Side-chain edits in a minibinder against RNA pyrophosphohydrolase

The target is RNA pyrophosphohydrolase: MIDDDGYRPNVGIVICNRQGEVLWARRYGQHSWQFPQGGINPGETPEQAMYRELFEEVGLNKKDVRILASTRNWLRYKLPKRLVRWDTKPVCIGQKQRWFLLQLMCNEADINMQRSSTPEFDGWRWVSYWYPVRQVVSFKRDVYRRVMKEFAPTVMPVQEAAPPRVPPAYRRKRG

The starting minibinder is: SYFKSDEEEFRYILSLVKKYARKYGIAGLFDEEQLENYADYFEFGTDAEEPEEYDRLVDAYFSRLAEEYRRQ

All structures and binding effects described here are computed predictions, and none has been measured.

What happens when L65F puts an aromatic ring in the binder's third helix? Predicted binding is essentially unchanged, so the starting design remains the incumbent, the best design so far. L65 has no lasting contact with the target, whereas F65 rests against target P163 in a shifted pose. An added contact need not bring a gain.

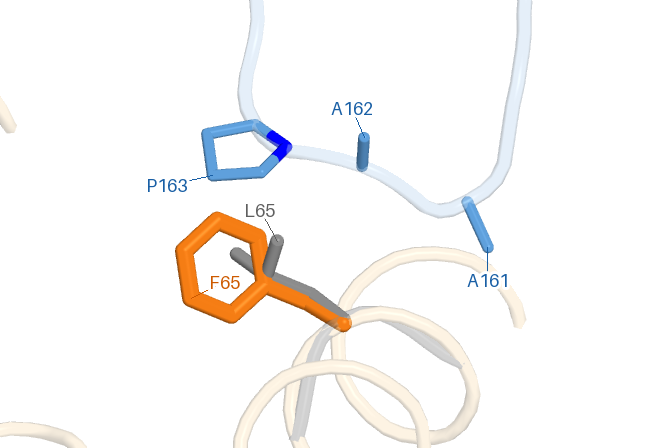
L65F is shown near target A161, A162 and P163, with the old side chain gray, the new one orange and target residues blue. The close-ups each come from a single predicted structure, whose polar contacts are dashed; only those that persist from model to model count as bonds in the text.

How does F10E, in the first helix, fare? Computed binding goes down sharply. Binder F10 lies against target R134, and the mutant has no reliable docking position. Although glutamate could in principle pair with arginine, this spot seems to prefer a broad, nonpolar ring.

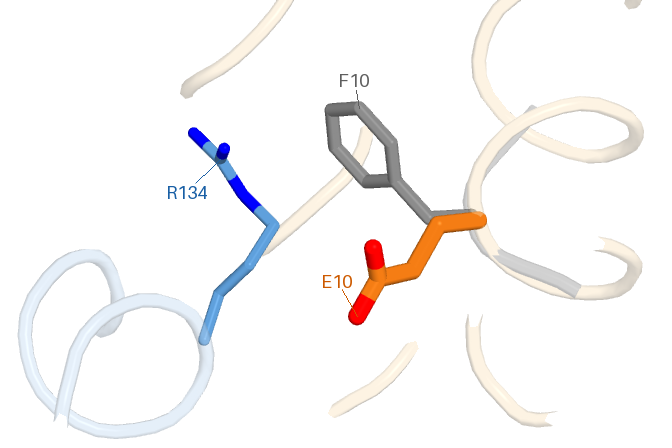
F10E is shown beside target R134.

What does E33Y do in the second helix? It is predicted to impair binding severely. Binder E33 forms a salt bridge with target R125, which a neutral tyrosine cannot reproduce. Losing that charge pair may be why the mutant cannot be placed with confidence.

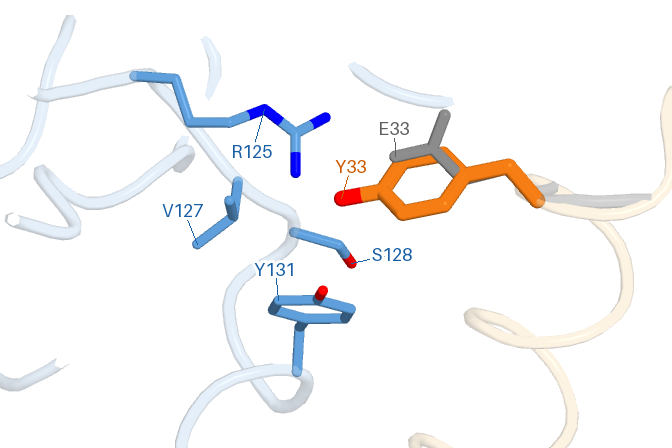
E33Y appears with target R125, V127, S128 and Y131.

What if G45A in the second helix accompanies D47L in the following loop? The pair is expected to hurt binding badly. Binder G45 grazes target W130, while D47 forms a salt bridge with target K149. The mutant's pose is uncertain. Crowding near the tryptophan, loss of the charge pair or both could be responsible.

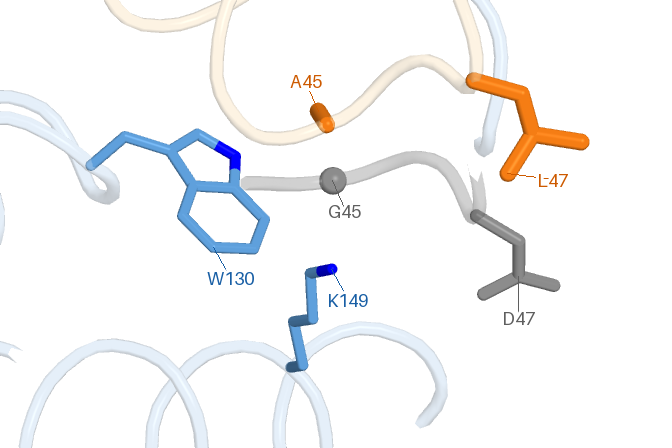
G45A and D47L are drawn with target W130 and K149.

How do the neighboring second-helix edits F44Y and G45L perform? Predicted binding is greatly reduced. Binder F44 nestles against target W130, V133 and R134, with G45 just reaching W130. The mutant adds a hydroxyl and a branched side chain here and has no dependable pose. Space may be tight, though neither edit is tested alone.

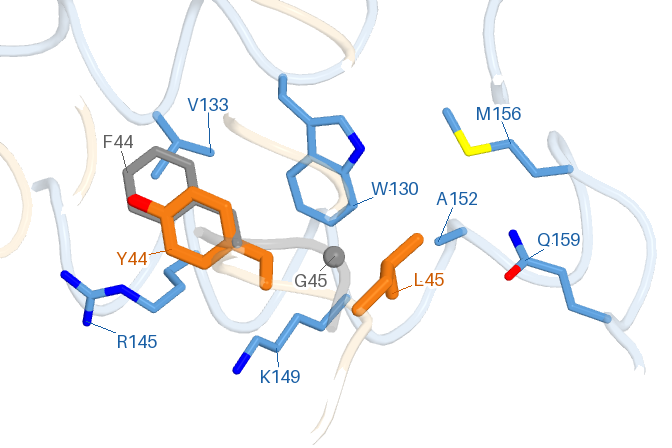
F44Y and G45L are shown with target residues including W130, V133, R145 and K149.

What comes of R64V in the third helix together with Q72R at the binder's C-terminus? Computed binding goes up, and this mutant becomes the incumbent. The pose shifts, but neither position holds a steady contact with the target before or after, so their contacts do not explain the gain.

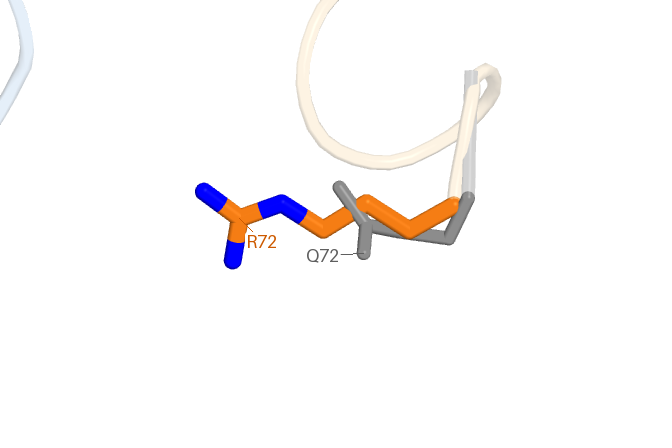
Q72R is shown with no target residue near enough to draw.

And L29Y, in the loop before the second helix, with E43Q within that helix? Together they are predicted to improve binding, and both carry forward. Binder E43 has a hydrogen bond to target R145 involving the backbone, whereas the neutral Q43 only brushes that residue. Neither L29 nor Y29 engages the target steadily at this stage. The binder repositions, and the gain cannot be assigned to either edit.

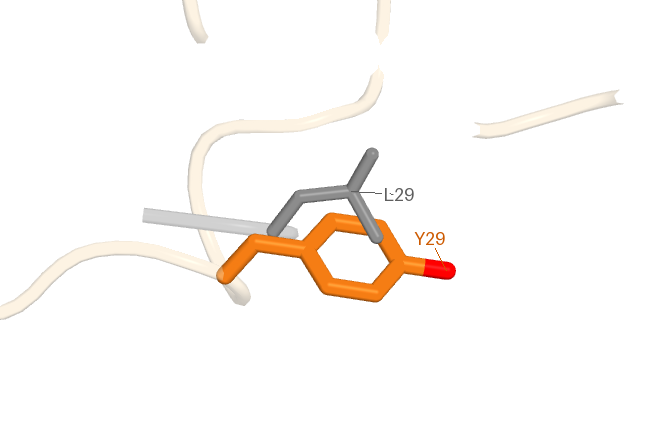
L29Y is shown with no target residue within drawing range.

What follows from F44G and G45E in the second helix? Computed binding goes down steeply. In the incumbent, F44 covers target W130, V133 and R134 and makes a backbone hydrogen bond to target R145. The mutant, which docks in no trustworthy way, removes that ring and puts a charge where G45 skims W130. Lost nonpolar packing is a plausible cause, but the glutamate may also contribute.

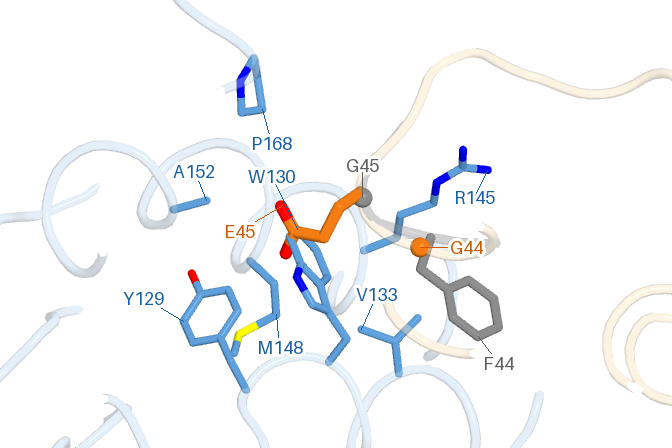
F44G and G45E appear with target residues including Y129, W130, V133 and R145.

How does the binder respond to D40H in the second helix plus Y61G in the third? Predicted binding is much reduced. Binder D40 sits against target W130 and R134 and forms a salt bridge with the arginine, which a mostly neutral histidine is unlikely to keep. Binder Y61 has no steady target contact in this incumbent, but glycine could destabilize its helix. Either edit might account for the mutant's unresolved pose.

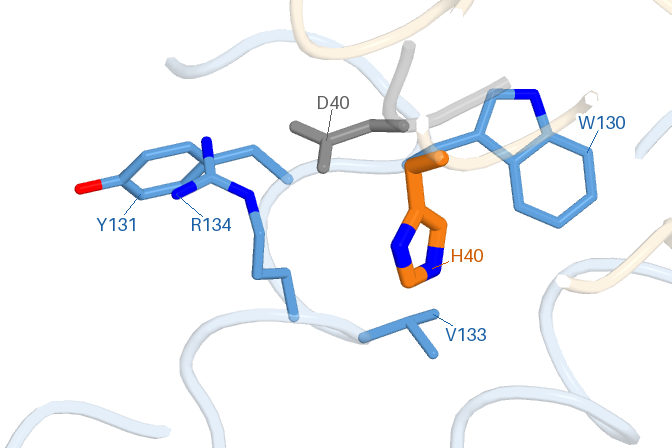
D40H is drawn with target W130, Y131, V133 and R134.

What is the effect of N37A in the second helix? The edit is expected to help binding, and it joins the incumbent. Binder N37 leans on target S128, while the smaller A37 hardly reaches it and the pose adjusts. Alanine may let the surfaces settle together more comfortably, or its preference for helices may steady the binder.

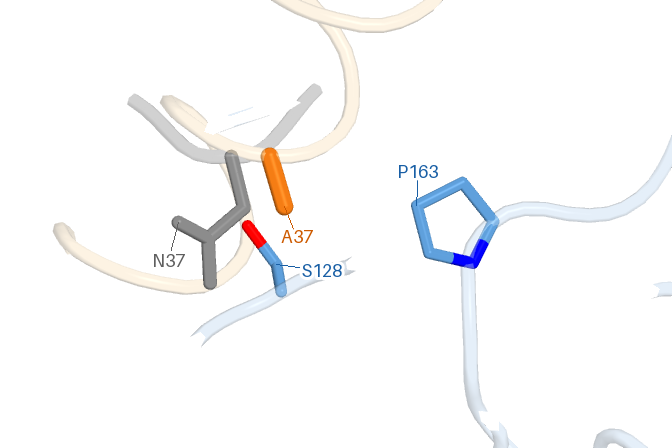
N37A is shown with target S128 and P163.

What about L65E in the third helix? It is predicted to impair binding, so leucine stays. In this incumbent L65 lightly touches target P164, whereas E65 finds no steady partner in the altered pose. Since phenylalanine was tolerated here earlier, the position may suit nonpolar side chains better than an acidic one near the target's prolines.

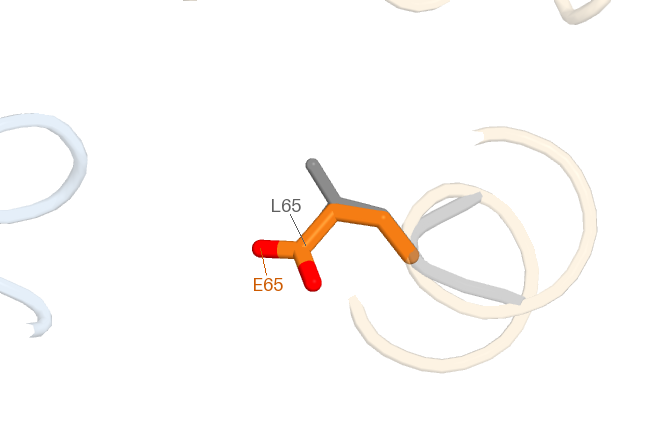
L65E appears with no target residue close enough to include.

What does reversing a charge with E68R do in the third helix? Predicted binding is improved, and the mutant takes over as incumbent. Binder E68 pairs with target R165 in the starting design but has no steady contact by now. R68 makes glancing contact with target P163, and as the pose moves, binder Y41 gains packing against target A161. The benefit may therefore be indirect.

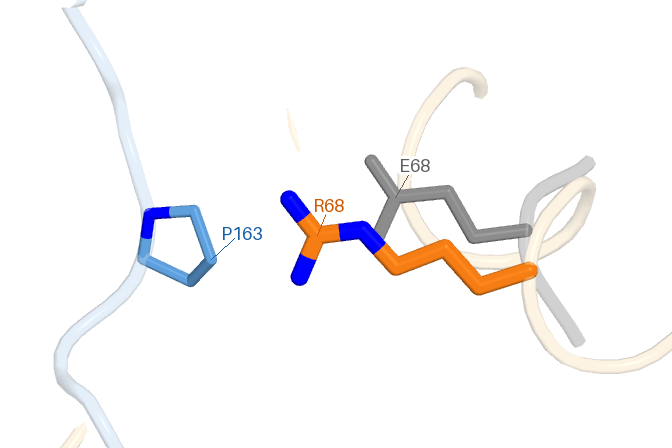
E68R is shown beside target P163.

How do Y41D in the second helix and Y69I in the third fare together? They are expected to hurt binding greatly. Binder Y41 lies against target W130, A161 and P164 and hydrogen-bonds to the backbone of A161 and A162, whereas D41 keeps only the W130 contact. Binder Y69 rests on target P168 and Y170, and I69 holds neither.

The changes spread as the pose shifts. Binder D6 trades its salt bridge with target R141 for one with R145, binder D40 leaves target W130, and binder F44 loses its backbone hydrogen bond to target R145. Both tyrosines probably help seat the binder, though their shares cannot be separated.

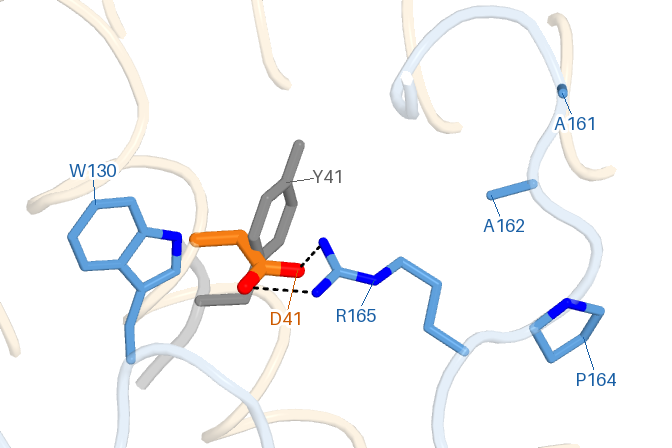
Y41D is drawn with target W130, A161, A162, P164 and R165.

What results from D40K and F44W, both in the second helix? Computed binding goes down by a wide margin. Lysine puts a positive charge where binder D40 pairs with target R134, and tryptophan needs more room than F44 occupies against target W130, V133 and R134. No convincing pose emerges, perhaps through repulsion, crowding or both.

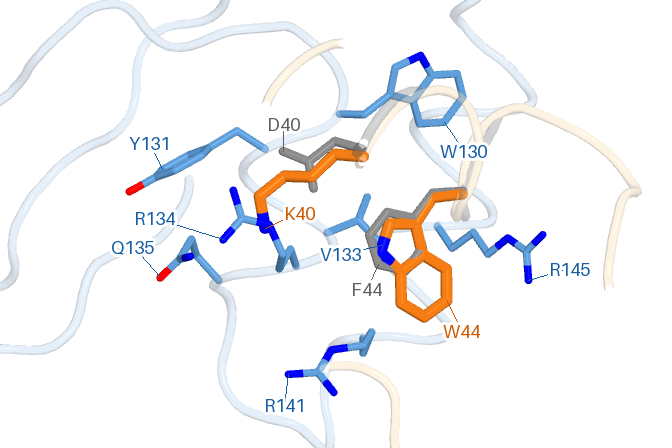
D40K and F44W appear with target residues including W130, V133, R134 and R145.

Where does G45V in the second helix lead when paired with L57I in the third? The combination is predicted to impair binding heavily, and the incumbent stands. Binder G45 lies at the edge of target W130, L57 has no steady target contact, and the mutant's placement is unclear. Valine may crowd the tryptophan, although isoleucine could also disturb the binder's own fold.

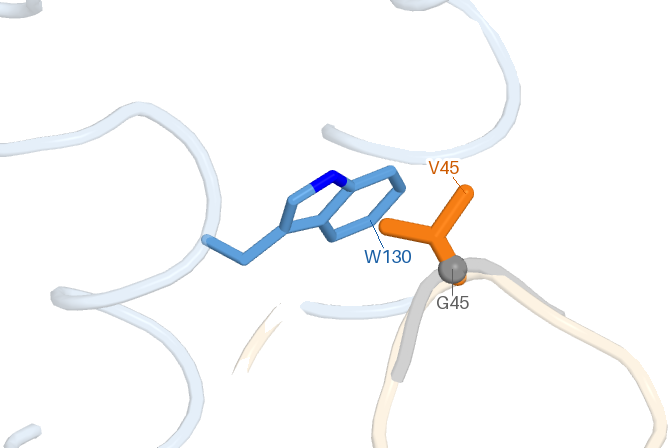
G45V is shown next to target W130.

The best design overall carries L29Y, N37A, E43Q, R64V, E68R and Q72R, and its predicted binding is greatly improved over the start, with a confidently modelled interface: SYFKSDEEEFRYILSLVKKYARKYGIAGYFDEEQLEAYADYFQFGTDAEEPEEYDRLVDAYFSVLAERYRRR

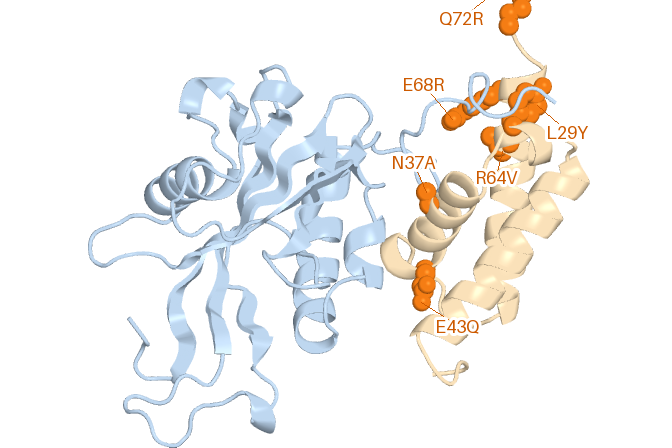
The whole final complex is shown with the target pale blue, the binder pale orange and side chains that differ from the start as orange spheres.

The predictions favor a binder whose second helix meets target W130 and R134 with an acidic D40 and aromatic Y41 and F44, supported by the first helix's F10 ring on R134. Around this center, acidic binder residues meet basic target residues: D6 with R141, E33 with R125 and D47 with K149. Single edits support the ring at position 10 and the acid at 33, while the case for 40, 41, 44 and 47 rests on paired edits, and that for 6 on contacts alone.

Along the target's proline-rich tail, the favored design uses mostly tyrosines. Binder Y38 and Y41 meet target P164, binder Y61 meets target P163, and binder Y29 and Y69 meet target Y170. The predictions also prefer alanine to asparagine at binder position 37, arginine to glutamate at 68 and a nonpolar residue at 65. They argue against removing the central rings or acids, adding bulk at 44, or replacing G45, although every edit at those two positions comes with a second edit.